Side-chain replacements in a nanobody against a bacterial nucleotidyltransferase domain-containing protein

The target is a bacterial nucleotidyltransferase domain-containing protein: MDKRTILNIAQKYINIVSEKYIIEKAFLFGSFAKRKEKKHSDIDIAIVLMNISDFFKVQLDLMKLRRRVDLRIEPHLFSIEDFNETNPLASKIMKTGVELKIKSTTAQQSA

The starting nanobody, numbered sequentially rather than by an antibody scheme: QVQLVESGGGLVQPGRSLRLSCAASGYTISLFENAWYRQAPGKQRELVASILRSGATVYADSVKGRFTISRDNGKNTVYLQMNSLKPEDTAVYYCNVLNSPYWGQGTQVTVSS

In silico complex, binder last:
């Protein structure tokens, strides 16, 4: 699967998530290399939200929403407070990830 | 509510082994990426090991070959087997879901002669 197709899948997912959650930032990151022996290749997407009242409930909802797009999507939820240089994964994502476009939405939802 | 209870730390001599346990409640560990972190005094918290939903494992270079992360989904518990311990492994160890903001108290591991 080429990079353009992966980016389109990731962008479609973020558009759906933004209908329900106010996204501050989103990134495509990680490796998308697919081997014949593996049935799934992860499409790792970082989603940074302003407010998260229940991290585990929101993370599970993000997992459910991938069903509307592609089951290879692996969402990685962050609060805005944790998405900084003191979080090793966040730091790596900011250095190496591809930032995704966040559409303006008329719906405002708390996470 | 989410609770993470780390245990199994202690004072040991270099070259010895410890097994850490993380009893999780309020969520099902098999549905998430689980990890062990550690924090030495005056240093940043660092990722030590993680176990993906698939069961695949990832390790920091400093512990590869010596530490093993595992899980028992039936007991909702994550483990860290630490072999060939060195003074540099001295830290408070924390388990967590990867990127989760919820932290337990941690368990102290001290490796000293």
């Amino acid at each position: 699967m080429d990079k353009r197709t992966i980016l389109n899948i990731a962008q479609k997912y973020i558009n759906i998530v933004s209908e329900k959650y106010i996204i501050e930032k989103a990134f495509l990151f990680g490796s998308f290399a697919k081997r014949k022996e593996k049935k799934h290749s992860d499409i790792d997407i970082a989603i940074v939200l302003m407010n998260i009242s229940d991290f585990f409930k929101v993370q599970l909802d993000l997992m459910k929403l991938r069903r509307r797009v592609d089951l290879r999507i692996e969402p990685h939820l962050f609060s805005i407070e944790d998405f900084n240089e003191t979080n090793p994964l966040a730091s790596k994502i900011m250095k190496t990830g591809v930032e995704l476009k966040i559409k303006s939405t008329t719906a405002q939802q708390s996470a | 509510q989410v609770q993470l209870v780390e245990s199994g730390g202690g004072l040991v001599q270099p070259g010895r082994s410890l097994r850490l346990s993380c009893a999780a409640s309020g969520y099902t560990i098999s549905l998430f990426e689980n990890a062990w972190y550690r924090q030495a005094p005056g240093k940043q918290r660092e990722l030590v090991a993680s176990i993906l939903r698939s069961g695949a494992t990832v390790y920091a270079d400093s512990v590869k070959g010596r530490f093993t992360i595992s899980r028992d989904n039936g007991k909702n518990t994550v483990y860290l087997q630490m072999n060939s311990l060195k003074p540099e492994d001295t830290a408070v160890y924390y388990c967590n879901v990867l990127n989760s903001p919820y932290w337990g108290q941690g368990t102290q591991v001290t490796v000293s002669s």

All structures, and the effects of every sequence change, are computed rather than measured.

Trial 1. We begin with two replacements in the binder's CDR1, Y27W and E33D. Tyr27 rests against target Phe56, while Glu33 only grazes target His76. The variant is predicted to bind far more strongly than the start and becomes the working design. The pose shifts: Asp33 hydrogen-bonds to His76, and Trp27 has no lasting contact. Binder Leu47 now meets target Pro88, binder Leu52 meets target Phe29 and His76, and binder Arg53 leaves target Met63 and the similarly charged Arg66. The shorter acid may place its carboxylate better for the histidine, but this trial cannot separate the two replacements.

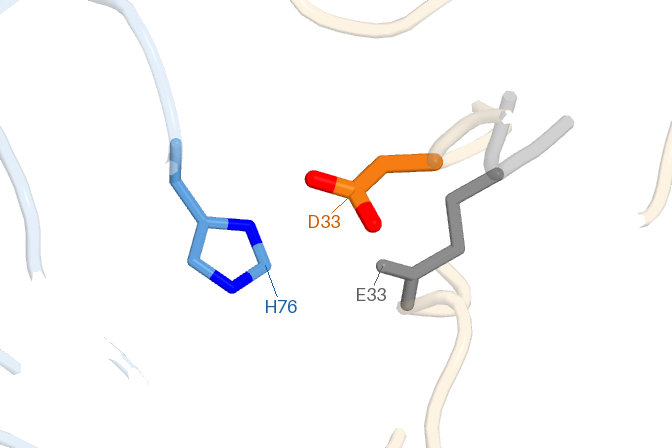
E33D beside target His76, with the old side chain in gray, the new one in orange and the target in blue. The close-ups each come from a single predicted structure, whose polar contacts are dashed; only those that persist from model to model count as bonds in the text.

Trial 2. F32Y adds a hydroxyl to binder Phe32, a CDR1 ring lying against the target's helical Phe56 and Gln59. The predicted verdict is neutral, and the working design stays as it is. Tyr32 keeps Phe56 but loses Gln59. Binder Arg53 gives up its hydrogen bond to the backbone of target Pro75 and moves back near target Arg66. The ring probably preserves the packing that matters, with no net benefit from the hydroxyl.

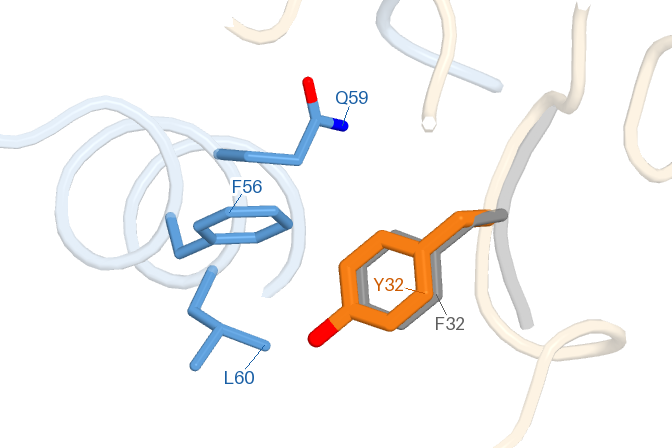
F32Y with target Phe56, Gln59 and Leu60.

Trial 3. T57A and N99R come together. Thr57, in CDR2, has no stable partner on the target. Asn99, in CDR3, sits against target Phe55, Phe78 and Asp82 and hydrogen-bonds to the backbone of target Leu77. Carrying both replacements, the binder is greatly impaired in predicted binding relative to the working design, so neither is kept. No reliable pose emerges from which to read new contacts. Arginine may be too long for this site despite the nearby acid, although a cost from T57A cannot be excluded.

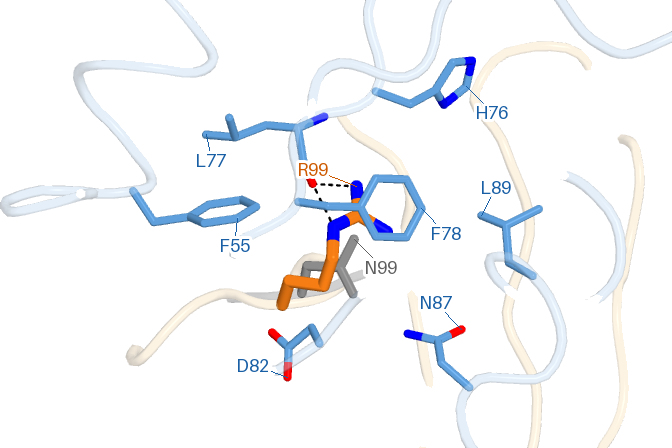
N99R among target residues including Phe55, Leu77, Phe78 and Asp82.

Trial 4. L98I moves a branch point in CDR3, where Leu98 touches target Leu89. With this replacement the modelled interaction is severely undermined, and the working design is unchanged. Ile98 still touches Leu89, and the only contact lost is between binder Leu52 and target Phe29. Branching next to the backbone might alter the loop's shape, but the contacts do not explain so large a drop.

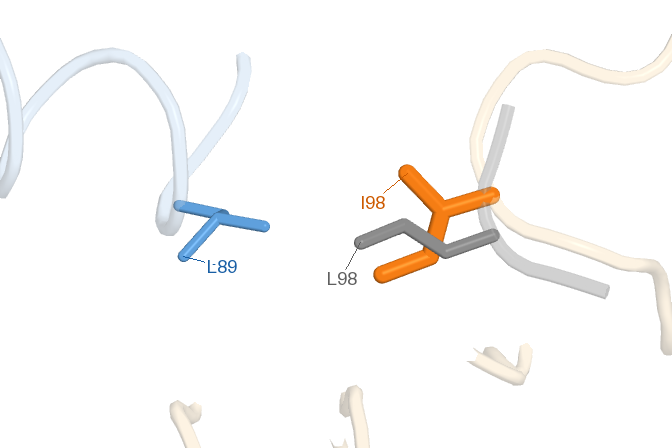
L98I beside target Leu89.

Trial 5. R53Y and S54N change neighbors in CDR2. Arg53 forms a salt bridge with target Glu74 and a hydrogen bond to the backbone of target Pro75, while Ser54 scarcely reaches target Asp42. In brief, the prediction is much worse, and the pair is dropped. Tyr53 keeps the backbone bond and lies against target Glu74 and His76. Asn54 hydrogen-bonds to target Asp42, Asp44 and Glu74. The salt bridge is gone, however, which suggests that new neutral contacts may not make up for a positive charge on this acidic patch.

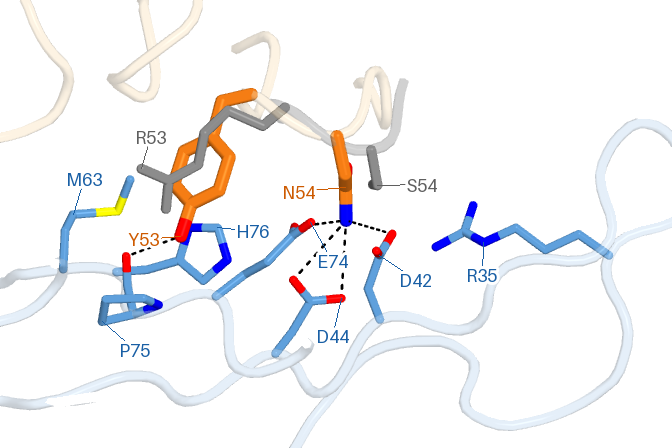
R53Y and S54N with target residues including Asp42, Asp44, Glu74, Pro75 and His76.

Trial 6. V58N puts an amide in CDR2 where Val58 rests on the target's helical Pro88 and Leu89. The variant is predicted to bind far less strongly than the working design and is set aside. Asn58 only brushes target Leu89 and Lys92, and binder Pro101 loses target Phe55. Contacts gained elsewhere, including binder Trp27 with target Phe56, do not rescue it. A polar amide is probably a poor cover for this nonpolar patch, since it must shed water for little return.

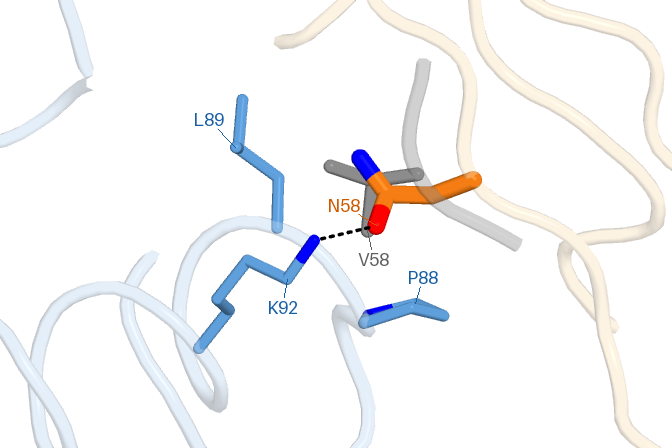
V58N with target Pro88, Leu89 and Lys92.

Trial 7. N99F places an aromatic ring where binder Asn99 contacts target Phe55, Phe78 and Asp82 and bonds to the Leu77 backbone. The computed verdict is a heavy loss, so Asn99 stays. The variant cannot be placed on the target with confidence. Although the site has aromatic neighbors, a phenylalanine side chain cannot supply the hydrogen bond and may also be too bulky.

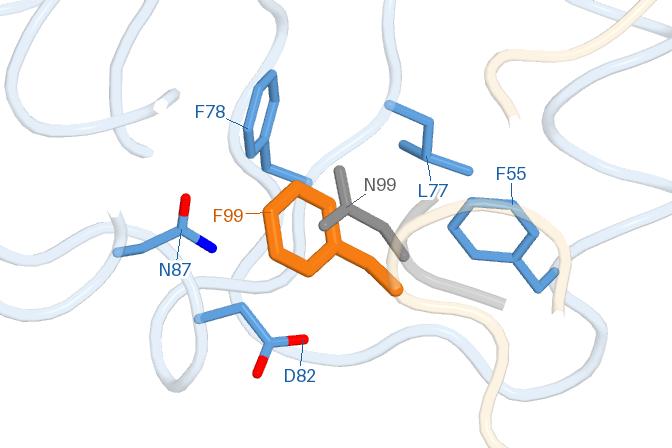
N99F with target Phe55, Leu77, Phe78, Asp82 and Asn87.

Trial 8. F32I removes the binder ring that lies on target Phe56 and Gln59. Carrying it, the binder is expected to be badly impaired compared with the working design, which keeps its phenylalanine. The pose is too uncertain to assign contacts. Since tyrosine is tolerated here, the position seems to need a flat aromatic ring, for which a branched hydrophobic side chain is a poor substitute.

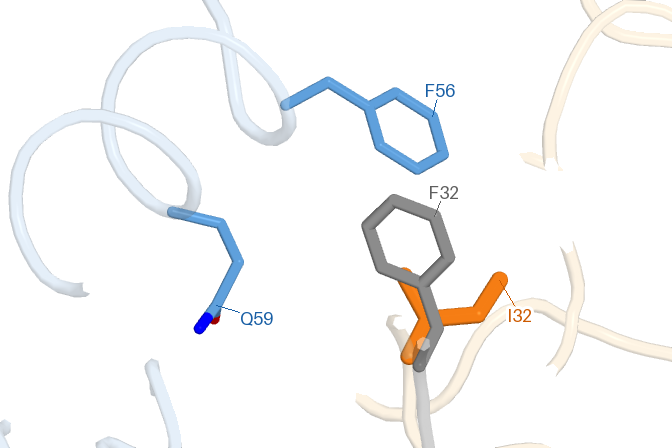
F32I beside target Phe56 and Gln59.

Trial 9. L52K and Y59E introduce charges into CDR2. Leu52 leans on target Phe29 and His76, and Tyr59 makes glancing contact with target Pro88. Owing to this pair, the predicted interaction is greatly weakened, and both replacements are discarded. No dependable pose is found. Burying a lysine against the target's rings could be costly, but the glutamate may contribute too.

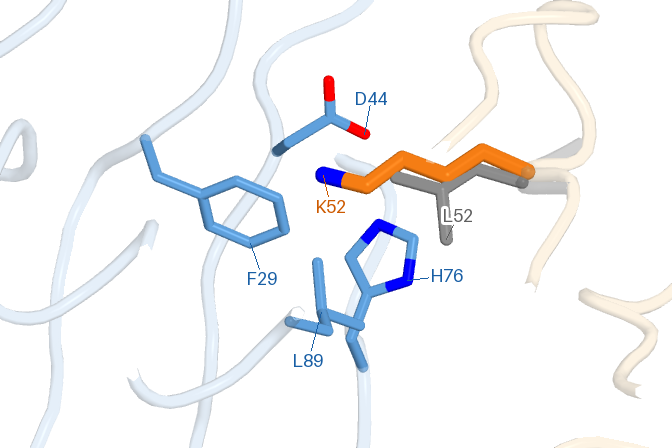
L52K, with the variant laid onto the earlier design's pose, near target Phe29, Asp44, His76 and Leu89.

Trial 10. N99L exchanges the binder amide that bonds to the backbone of target Leu77, beside target Phe55, Phe78 and Asp82, for a nonpolar group of similar size. Summed up, the predicted result is far worse, and the working design stands. Again there is no trustworthy pose. Size alone is now a weak explanation, and the simplest reading of arginine, phenylalanine and leucine together is that position 99 needs to be both compact and polar.

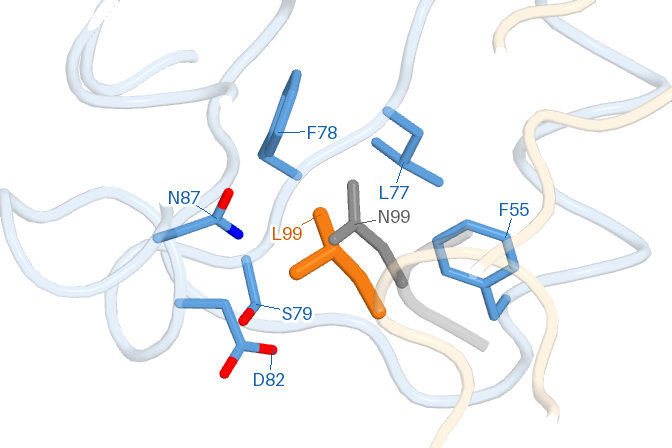
N99L among target residues including Phe55, Leu77, Phe78 and Asp82.

Trial 11. D33Y and S54R enlarge two binder residues: Asp33, which hydrogen-bonds to target His76, and Ser54, at the edge of target Asp42. Modelled binding is much weaker than for the working design, and neither is retained. Tyr33 touches His76 without the hydrogen bond, and Arg54 still hardly reaches Asp42. The pose shifts, returning binder Arg53 toward target Arg66 and breaking its bond to target Pro75. Several changes from trial 1 are thus reversed, which fits a role for Asp33 in setting the pose, though Arg54 may share the blame.

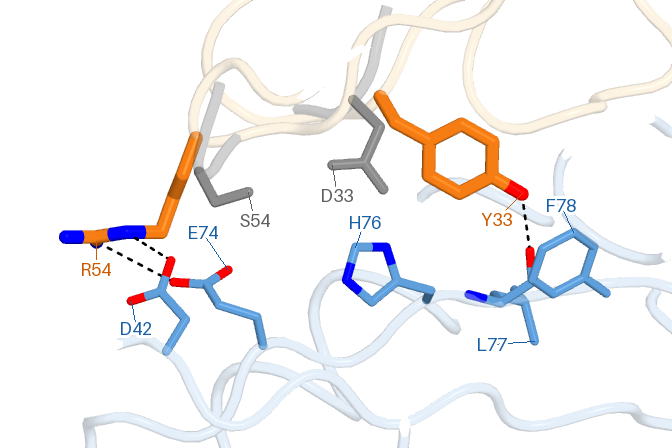
D33Y and S54R with target Asp42, Glu74, His76, Leu77 and Phe78.

Trial 12. L98I and N99S alter adjacent CDR3 residues. Leu98 touches target Leu89, while Asn99 contacts target Phe55, Phe78, Asp82 and the Leu77 backbone. The predicted verdict is a gain, and this variant becomes the working design. Ile98 now lies against Phe78. Ser99 nestles against target Phe78, Ser79 and Asp82, hydrogen-bonding to the Ser79 backbone and, through both its side chain and its backbone, to Asp82. Binder Val58 also reaches target Phe32, and binder Leu52 trades target Phe29 for Leu89. Only N99S distinguishes this variant from that of trial 4, so serine makes the difference when Ile98 is present, probably by letting the loop settle into these bonds. Whether serine needs Ile98 is untested.

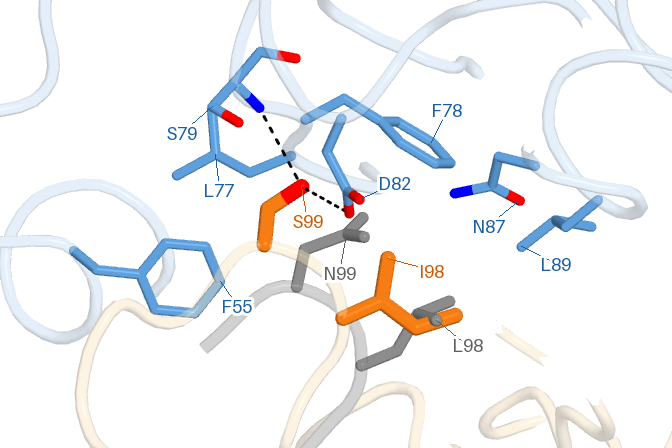
N99S and L98I with target residues including Phe78, Ser79, Asp82 and Leu89.

Trial 13. S100T and P101K lie further along CDR3, where Ser100 touches target Phe55 and Phe56 and Pro101 rests on Phe55. Carrying the pair, the binder falls far below the working design in predicted binding, and both are rejected. Thr100 keeps only Phe55, and Lys101 finds no steady partner. Poorer coverage of the two target rings is a likely cause, and losing proline may also loosen the loop.

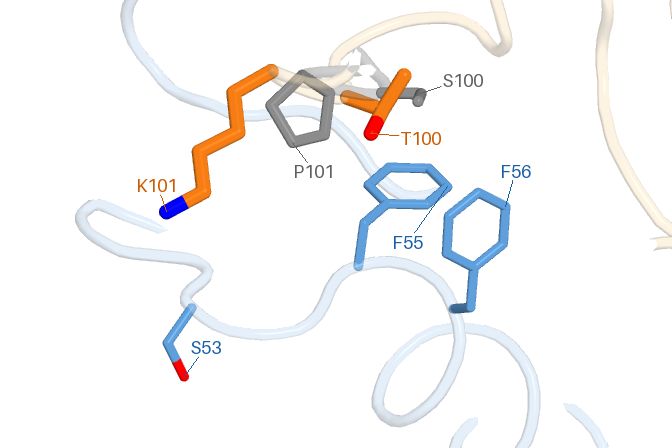
S100T and P101K with target Ser53, Phe55 and Phe56.

Trial 14. W27Y and S99N restore two of the binder's starting residues. Trp27 has no persistent contact, whereas Ser99 bonds to target Ser79 and Asp82 and touches target Phe78. With these replacements the computed interaction is sharply undermined, and the working design is retained. The variant has no well-defined pose. It recreates the Ile98 and Asn99 pairing of trial 4, so the loss of serine is the likelier cause, though this trial does not isolate it.

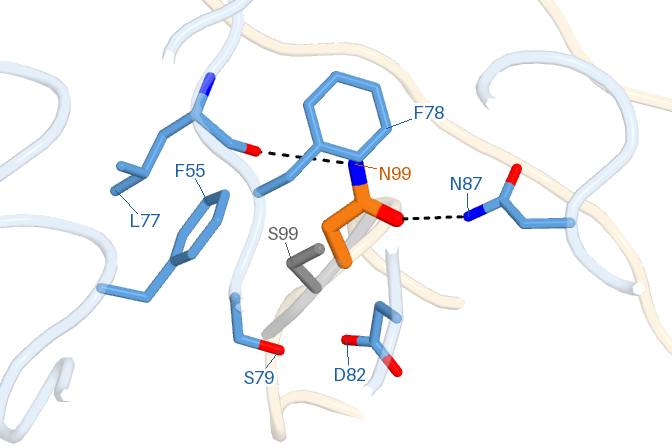
S99N among target residues including Leu77, Phe78, Ser79 and Asp82.

Trial 15. S99L removes the binder hydroxyl that bonds to target Asp82 and the backbone of target Ser79. Put simply, the prediction is much worse, and Ser99 remains. Leu99 fits against target Phe55, Phe78 and Asp82 but makes no hydrogen bonds, and binder Val58 loses target Phe32. As in trial 10, nonpolar packing appears unable to stand in for polar bonds here.

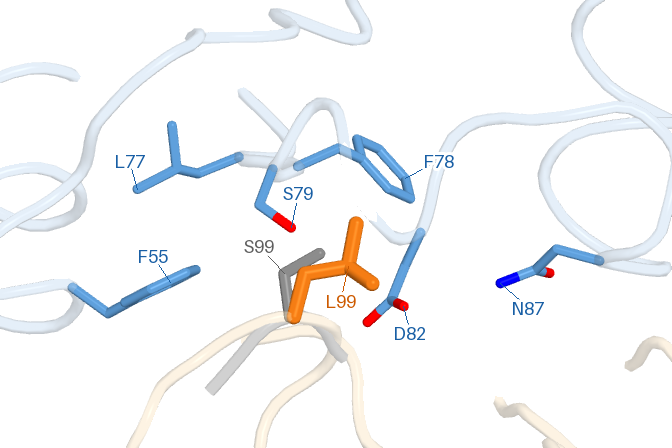
S99L with target residues including Phe55, Phe78, Ser79 and Asp82.

Trial 16. S100T, now alone, adds a methyl group to the binder serine lying against target Phe55 and Phe56. The variant is expected to bind far less strongly than the working design and is not kept. Thr100 loses Phe56, binder Pro101 loses Phe55, and binder Val58 loses target Phe32. The extra branch probably disturbs a close fit. This replacement could account for the loss in trial 13, leaving the effect of P101K unknown.

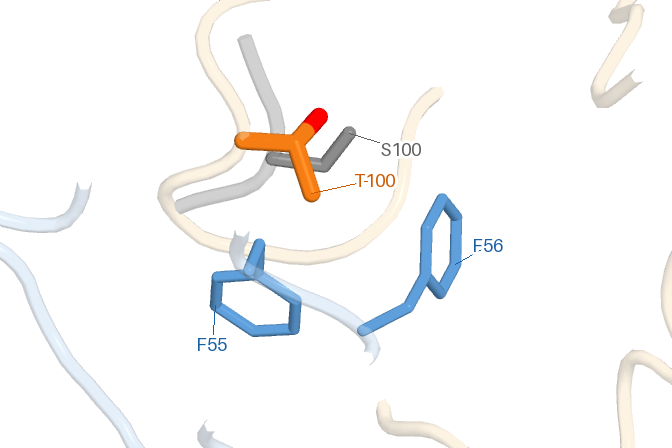
S100T beside target Phe55 and Phe56.

Trial 17. W27Y is made by itself, at a CDR1 position where tryptophan has no consistent hold on the target. The computed verdict is a gain, and the variant becomes the working design. Tyr27 lies against target Phe56, and binder Arg53 adds a hydrogen bond to target His76. The smaller ring seems to fit more readily beside Phe56. This supports S99N as the problem in trial 14 and suggests that E33D drives the gain in trial 1, although CDR3 has changed since then.

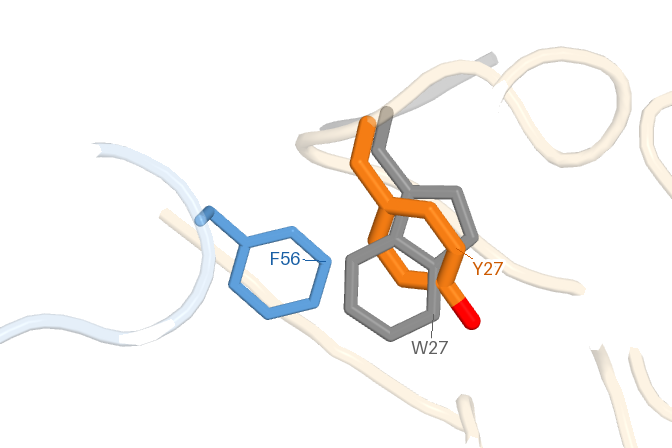
W27Y beside target Phe56.

The best design overall carries E33D, L98I and N99S, has a confidently modelled interface, and is predicted to bind far better than the start: QVQLVESGGGLVQPGRSLRLSCAASGYTISLFDNAWYRQAPGKQRELVASILRSGATVYADSVKGRFTISRDNGKNTVYLQMNSLKPEDTAVYYCNVISSPYWGQGTQVTVSS

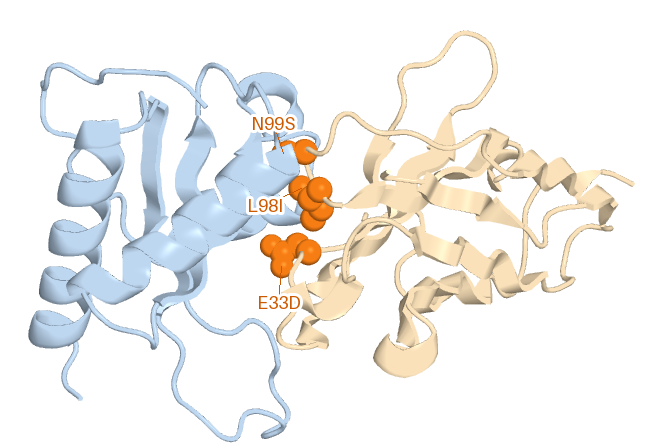
The whole final complex, with the target in pale blue, the binder in pale orange and the side chains that differ from the start as orange spheres.

What does this target want from a binder? The predictions favor close coverage of its helical Phe55 and Phe56. On the binder, that means tyrosine rather than tryptophan at 27, an aromatic ring at 32 and a small, unbranched serine at 100, supported by Val2, Val97, Pro101 and Tyr102. They also favor nonpolar side chains at binder positions 47, 52 and 58, which together cover target Phe32, Pro88 and Leu89. Of these, only Val58 is tested alone.

At the polar sites, the predictions favor binder Asp33 facing target His76, and binder Arg53 pairing with target Glu74 while staying clear of target Arg66. Binder position 99 does best with a small hydrogen-bonding side chain: serine, with Ile98 beside it, engages target Ser79 and Asp82.

The predictions argue against large or nonpolar side chains at binder position 99, isoleucine at 32, threonine at 100, asparagine at 58, and Ile98 next to Asn99. Less certainly, because the evidence comes from paired replacements, they discourage a charge at 52 and trading the charges at 33 or 53 for aromatic rings.